# Shaping a minibinder against a Peptoniphilus IMPACT family protein

The starting design is a 90-residue minibinder set against an IMPACT family protein from Peptoniphilus, possibly a single domain of it. All structures and binding changes here come from computation, not measurement.

Target: MYNSILKNGKAEIEIKKSIFIGRAFFVKSEDEALEILKNIKELERSATHNCHAYIIGEDGLTQRYSDDGEPSGTAGIPMLEVLKKEEMKNVLVIVTRYF

Starting design: EKKKNVLVSVNGEDYPLSLSFDDDNFKIKLDSEDVFEFLSKLLGIEDDDDDLGPEELKAIIKLLVGIILPIVSSDSSSDDKELYIDFDKV

Computed backbone of the complex, before any changes:
């Protein structure tokens, strides 16, 4: 049993001179997730970090994350944990940080 | 642009965070002062600190993703549907 998203979404916040932009995308494959990540990294190429996590497949066995230069365990793992808690499959989340 | 509160529950207490969003483009903006207040109560953030520590970073990231996912998983963004996040759960 699994959930997925019905539409892509974006949220942002500014705190302590940093801007965080979170994005969520429906993805059917790792190739699709990596293509979207490439596009976001190009769009936000001035950002210091573009961290991500995804879970793909109805079995949820394809799971990946990256802190993209943030301290280990502070970005990618929390994002992956939220995906797991919400029982999400075929979802890519990306958090972009501008200092 | 619409305004509403999301309720974030931690340790059995609800904290309202103001957000604004554009339903047509699914853009959400969180109120920076409300988030700062929430983090200050949760983690003891000081106003004169210019940098975010690892716990603040984790909390901000969990909050961002925790708000996005319920919103994009819904068939309709309804004014009568309350946004609720159990922060202890995420």
């Amino acid at each position: 049993m699994y959930n997925s998203i019905l539409k892509n979404g974006k949220a942002e916040i500014e705190i302590k001179k940093s801007i965080f932009i979170g994005r969520a995308f429906f993805v059917k494959s790792e190739d699709e997730a990596l293509e979207i990540l490439k596009n976001i990294k190009e769009l936000e190429r001035s950002a210091t970090h573009n961290c991500h996590a995804y879970i793909i497949g109805e079995d949820g066995l394809t799971q990946r994350y990256s802190d993209d230069g943030e301290p280990s365990g502070t970005a990618g793992i929390p994002m992956l944990e939220v995906l797991k808690k919400e029982e999400m499959k075929n979802v890519l989340v990306i958090v972009t940080r501008y200092f | 642009e619409k305004k509403k509160n999301v309720l974030v529950s931690v340790n059995g207490e609800d904290y309202p965070l103001s957000l604004s969003f554009d339903d047509d483009n699914f853009k959400i903006k969180l109120d920076s002062e409300d988030v700062f207040e929430f983090l200050s109560k949760l983690l003891g953030i000081e106003d004169d600190d210019d940098d975010l520590g690892p716990e603040e970073l984790k909390a901000i990231i969990k909050l961002l993703v925790g708000i996005i996912l319920p919103i994009v998983s819904s068939d309709s963004s309804s004014d009568d549907k309350e946004l609720y996040i159990d922060f202890d759960k995420v």

The binder's third strand pairs with the target's strand at Lys10 and Glu12. Its second helix covers a largely hydrophobic target surface that includes Phe20, Met79, Val82 and Val95.

Each trial modifies the best design so far, called the reference. Substituted positions belong to the binder, and the residues they contact belong to the target.

## Trial 1

In Asp51Glu + Leu52Ile + Pro54Ala + Ile60Val, the main original contacts are from loop residue Leu52 to Lys16 and Phe20, and from helical Ile60 to Ile15 and Phe20. Computed against the reference, binding is flat. Glu51 gains a backbone hydrogen bond to Lys16, and Ile52 reaches Ile15 as Val60 leaves it, perhaps an even exchange.

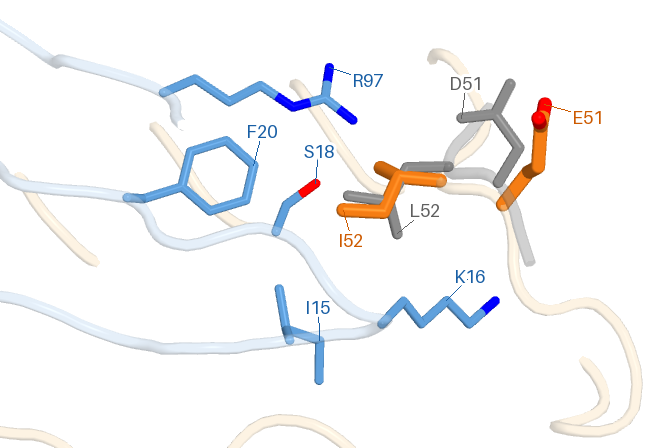
Leu52Ile and Asp51Glu near target Ile15, Lys16 and Phe20, with old side chains gray, new ones orange and target residues blue. These views use one predicted model apiece and draw its polar contacts as dashes; some don't hold up in repeat predictions, and the text doesn't count them.

## Trial 2

Leu30Arg + Ser73Asn replaces a strand leucine that pairs with Glu12 and packs against Ile13, and a peripheral serine. Predicted binding seems weaker than the reference's. Arg30 forms a salt bridge with Glu14 and Asn73 meets Met88, but backbone hydrogen bonds to Lys10 and Glu12 disappear. The new charge pair probably cannot repay disrupted strand pairing.

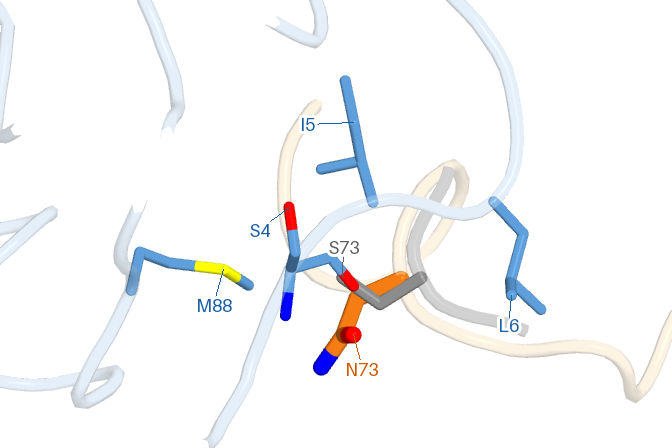
Ser73Asn near target Ile5, Leu6 and Met88.

## Trial 3

Ser32Ala + Leu52Ile + Leu64Ile + Val72Thr alters Ser32's hydrogen bond partner role at Glu14, Leu64's broad packing from Ala11 to Val95, and Val72's contacts with Ile5, Leu6 and Lys7. The set makes predicted binding essentially no different. The Glu14 bond goes and Ile64 touches less, suggesting some tolerance here; Thr72 keeps the backbone bond to Leu6.

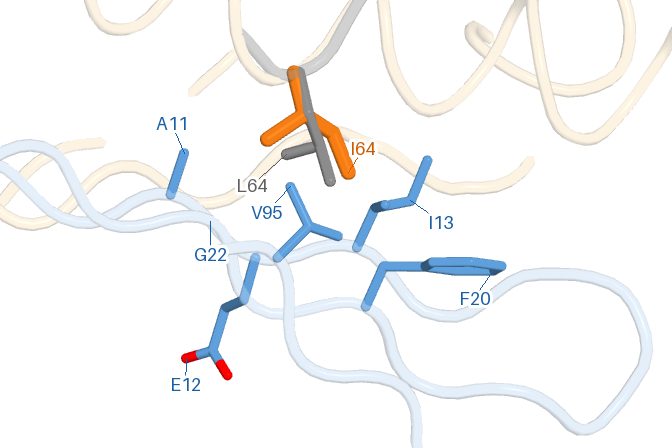
Leu64Ile near target Ile13, Phe20 and Val95.

## Trial 4

Ile28Arg + Ile60Trp changes a strand residue that pairs with Lys10 and Glu12 and packs against Ala11, along with the helical residue covering Ile15 and Phe20. As a result, modelled affinity decreases. Arg28 makes no lasting contact, and Trp60 trades Phe20 for Ile13. Lost strand pairing is a likely cause, though tryptophan's bulk may contribute.

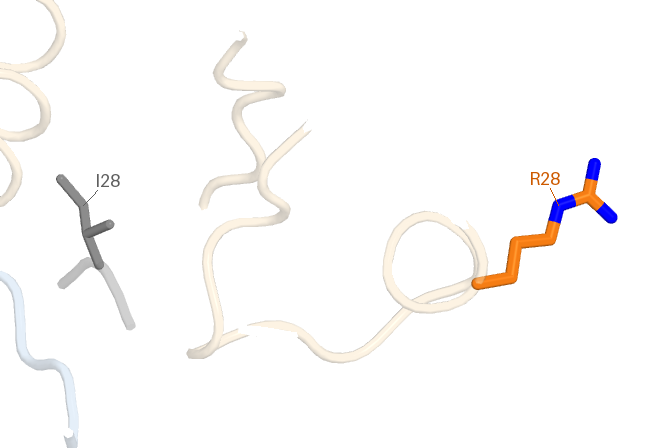
Ile28Arg, with the old binder superimposed on the new pose.

## Trial 5

Lys27Phe + Leu30Ile + Phe36Ile + Ile60Met removes a positive charge beside target Lys10 and exchanges hydrophobic residues facing Ile13, Ile15 and Phe20. In the model, this variant seems to bind about as strongly as the reference. Phe27 rests against Lys10 and Glu12, while the other three retain similar hydrophobic contacts, which may explain the tolerance.

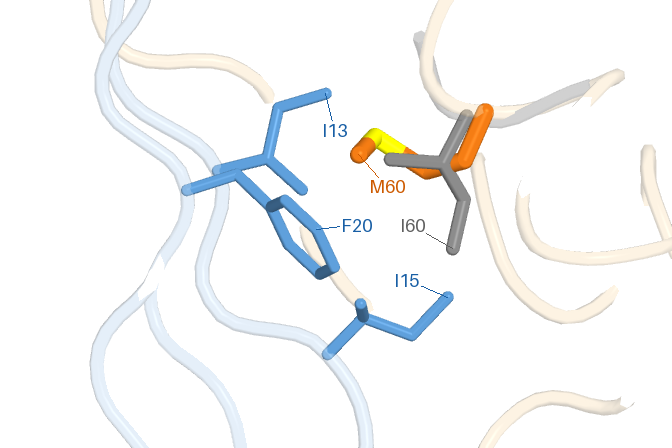
Ile60Met near target Ile13, Ile15 and Phe20.

## Trial 6

Phe26Met + Lys29Glu + Val35Ala + Leu69Met changes residues packed against Lys7, Glu12, Ile13 and the Leu83–Met88 patch, respectively. Affinity is estimated to be close to the reference's. Met69 additionally reaches Glu86 and Val91, but Glu29 brings a like charge near Glu12. These effects may cancel.

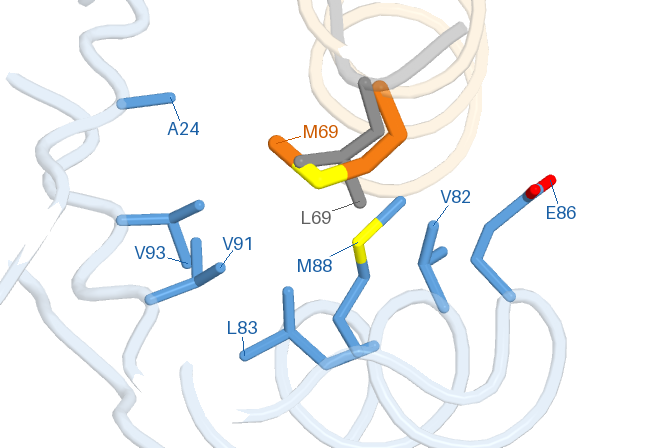
Leu69Met near target Leu83, Glu86, Met88 and Val91.

## Trial 7

Asp51Leu + Val72Pro replaces an aspartate that grazes Lys16 and a valine that packs against Ile5 and Lys7 while pairing with Leu6. The computed effect on binding is negative. Pro72 has no persistent target contact. Proline lacks an amide hydrogen and disrupts helices, so it probably dislodges this end of the interface.

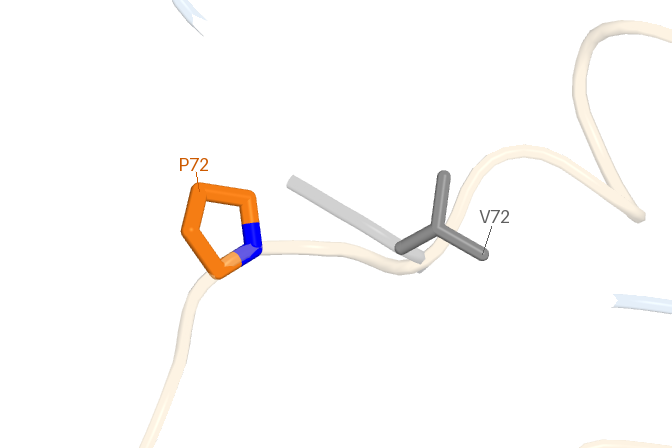
Val72Pro, with the old binder superimposed on the new pose.

## Trial 8

Leu52Ile + Lys58Ala changes the loop contact with Lys16 and Phe20 and shortens a helical side chain lying against Pro78. Predicted binding seems level with the reference's. Ile52 adds Ile15, while Ala58 scarcely reaches Pro78, suggesting that this lysine's contact is dispensable or offset.

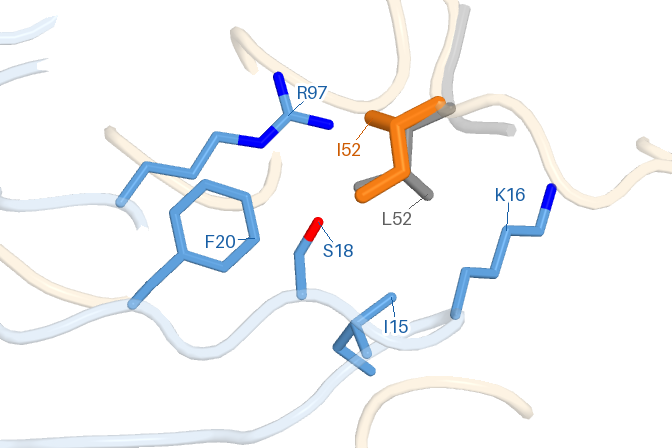
Leu52Ile near target Ile15, Lys16 and Phe20.

## Trial 9

Leu30Ile + Asp49Glu alters the strand residue facing Glu12 and Ile13 and a loop residue just brushing Lys16. The pair makes predicted binding stronger and becomes the reference. Unchanged contacts leave the gain unexplained. Isoleucine favors strands, but Leu30Ile also appears in the neutral Trial 5, so neither substitution can claim the credit.

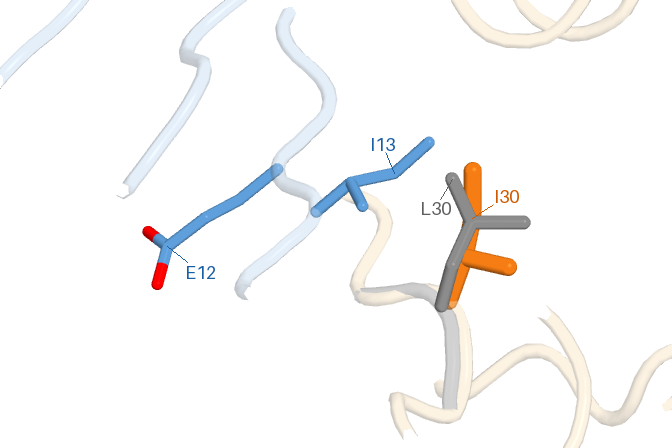
Leu30Ile near target Glu12 and Ile13.

## Trial 10

Phe26Met + Phe36Lys + Ile61Met + Lys62Arg replaces residues touching, in turn, Lys7; Ile15; Ala75, Met79 and Val95; and Pro78 and Val82. Modelled affinity increases as a result, and all four carry forward. Met61 adds Phe20 to its contacts, Met26 pairs with Lys10, and Lys36 and Arg62 keep their predecessors' partners. Flexible methionine may fill the hydrophobic pocket better, although its effect is not isolated.

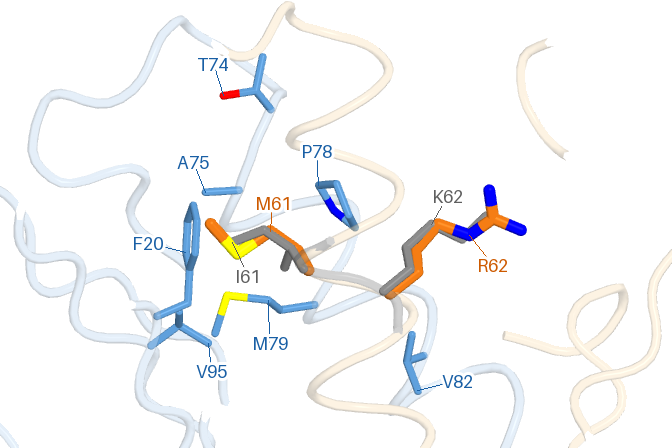
Ile61Met and Lys62Arg near target Phe20, Pro78, Met79 and Val82.

## Trial 11

Arg62Tyr + Val65Phe + Ile68Tyr + Ser74Phe introduces four aromatic rings. Arg62 lies on Pro78 and Val82, Val65 on Met79, Val82 and Val93, and Ile68 on Ala11 and Gly22; Ser74 is peripheral. The variant is predicted to bind far less strongly than the reference. Phe65 and Tyr68 reach more target residues, but binder Leu64 loses Phe20, Leu69 loses Leu83, and Val72 loses its backbone bond to Lys7. The rings plausibly prevent the helix from seating closely.

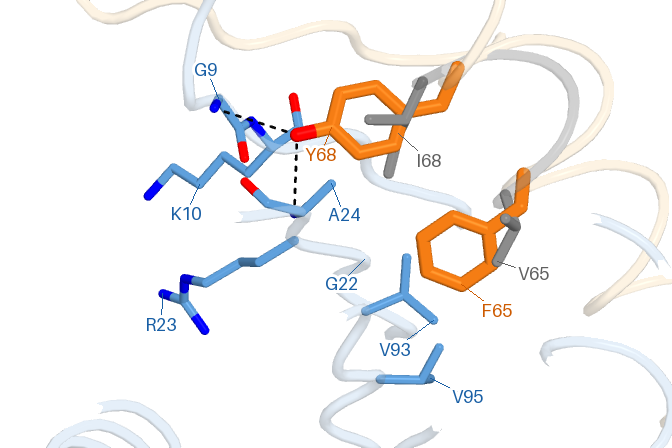
Ile68Tyr and Val65Phe near target Lys10, Gly22, Val93 and Val95.

## Trial 12

Asp24Glu + Ser78Lys changes a loop residue and a third-helix residue, neither in sustained contact with the target. Estimated affinity stays close to the reference's. Both replacements likewise remain outside the interface, presumably leaving it undisturbed.

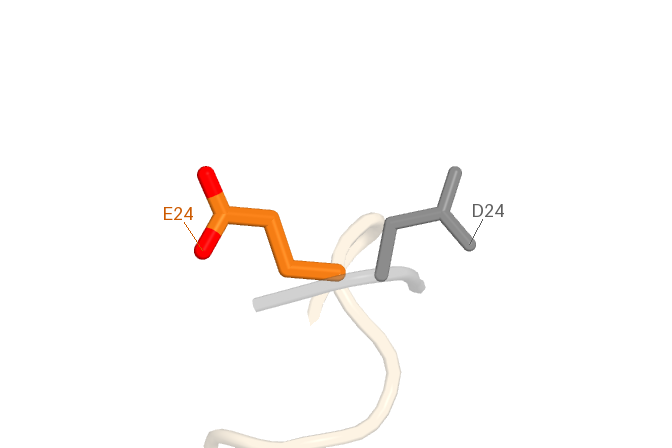
Asp24Glu, with no target residue close enough to show.

## Trial 13

Met61Leu + Ile68Arg changes the methionine among Phe20, Ala75, Met79 and Val95, and the isoleucine over Ala11 and Gly22. The computed effect on binding is strongly negative. The pose is too uncertain to assign new contacts. Burying arginine's charge against a nonpolar patch is a plausible cause, but Leu61 cannot be excluded.

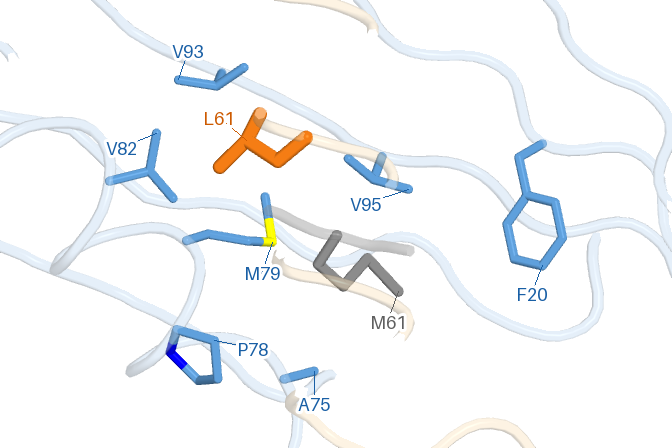
Met61Leu near target Phe20, Met79 and Val95.

## Trial 14

Lys27Glu + Ser32Gly reverses a charge lying against Lys10 and removes the hydroxyl bonded to Glu14's backbone. Predicted binding seems stronger, and this variant becomes the reference. Glu27 forms a salt bridge with Lys10, Gly32 makes only glancing contact, and binder Val35 gains Ile15. Turning repulsion into attraction is a likely benefit, though glycine may also help.

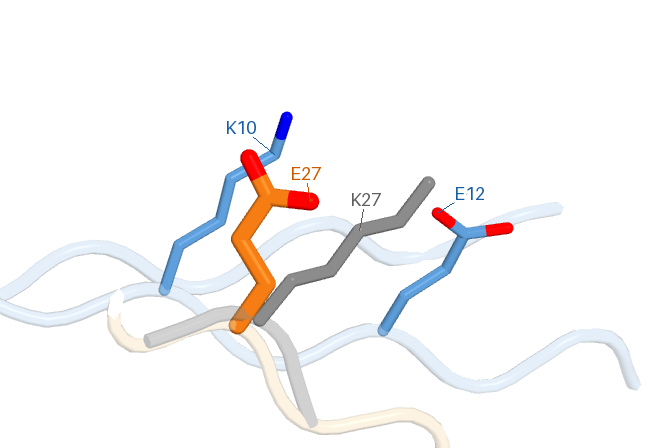
Lys27Glu near target Lys10 and Glu12.

## Trial 15

Asp51Glu + Ile60Tyr lengthens a loop residue skimming Lys16 and enlarges the helical residue against Phe20. The pair makes predicted binding much weaker. Glu51 gains a backbone hydrogen bond to Lys16, and Tyr60 adds Ile15, so the contacts alone do not explain the drop. Because Glu51 is tolerated in Trial 1 and Trp60 also accompanies a loss, bulk at position 60 is the likelier cause.

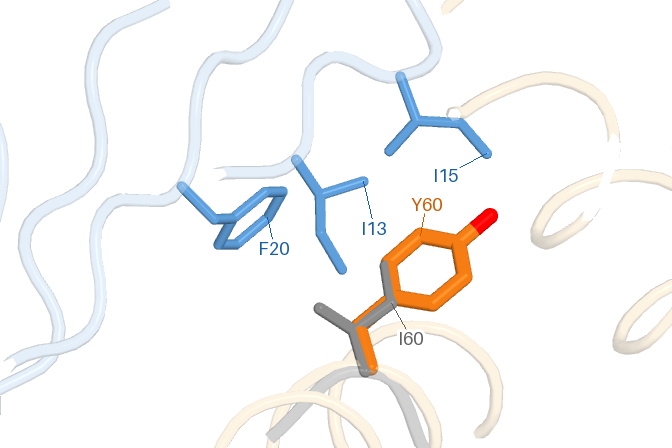
Ile60Tyr near target Ile13, Ile15 and Phe20.

## Trial 16

Leu64Ile + Val90Leu changes the central leucine touching Ala11, Ile13, Phe20, Gly22 and Val95, and the terminal valine against Val82. Modelled affinity holds. Ile64 gives up only Val95, and Leu90 retains Val82. Similar size and hydrophobicity probably preserve the fit.

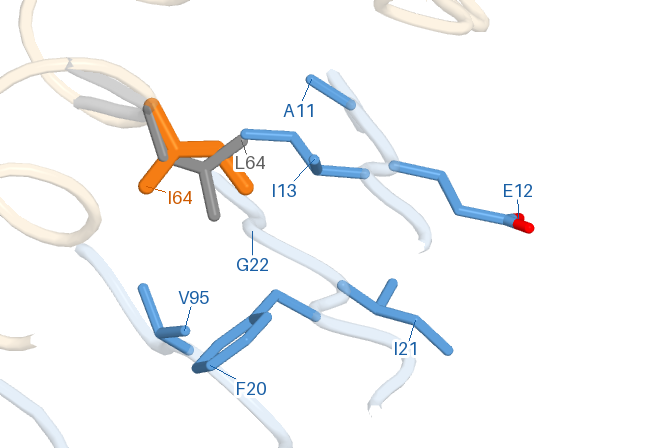
Leu64Ile near target Ala11, Phe20 and Val95.

## Trial 17

Lys29Arg + Gly32Ser + Leu64Phe + Lys89Asn changes that same central leucine and three residues with only marginal contacts, near Glu12, Glu14 and Lys85. The variant is predicted to bind less strongly than the reference. Ser32 regains its bond to Glu14, and Phe64 adds Glu12 and Ile21, but binder Ile60 loses Phe20 and Ser74 loses its bond to Lys7. The ring may crowd the helix, although restoring serine could also undo part of the previous gain.

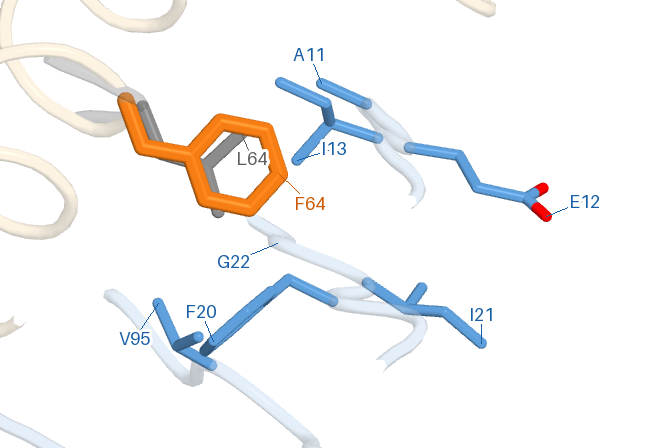
Leu64Phe near target Ile13, Phe20 and Ile21.

## The final design

The best design comes from Trial 14 and carries Phe26Met + Lys27Glu + Leu30Ile + Ser32Gly + Phe36Lys + Asp49Glu + Ile61Met + Lys62Arg. Its predicted binding is far stronger than the starting design's, with a confidently modelled interface.

Final design: EKKKNVLVSVNGEDYPLSLSFDDDNMEIKIDGEDVKEFLSKLLGIEDDEDDLGPEELKAIMRLLVGIILPIVSSDSSSDDKELYIDFDKV

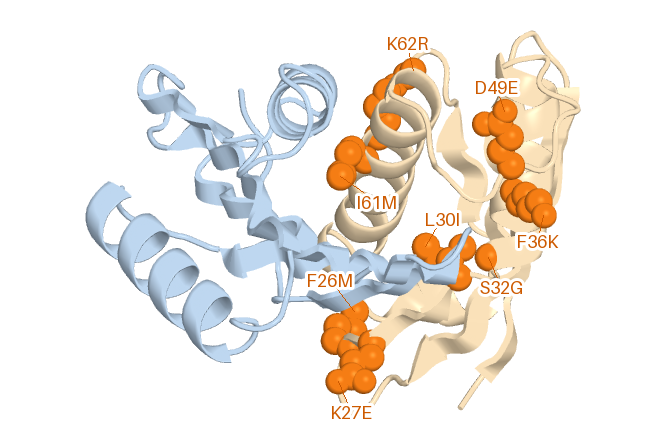
The final complex, with the target pale blue, the binder pale orange and substituted side chains as orange spheres.

## What this target wants

The predictions favor intact backbone pairing at two places: binder positions 26, 28 and 30 with target Lys10 and Glu12, and binder position 72 with target Leu6 and Lys7. Isoleucine suits 28 and 30, and valine or threonine suits 72. Variants with arginine at 28 or 30, or proline at 72, lose pairing and predicted affinity.

Along the binder's second helix, the predictions favor moderately sized, nonaromatic hydrophobic side chains: Ile60, Met61, Leu64 or Ile64, Val65, Ile68 and Leu69. These cover the target surface around Ala11, Phe20, Met79, Val82, Leu83 and Val95. Aromatic rings at 60, 64, 65 or 68, and arginine at 68, are best avoided: each appears only in variants predicted to bind more weakly, even where contacts multiply.

At the rim, the favored design places binder Glu27, Asp50 and Glu56 opposite target Lys10, Lys17 and Lys16. Such charge pairs appear most useful when they leave the strand pairing and hydrophobic fit intact.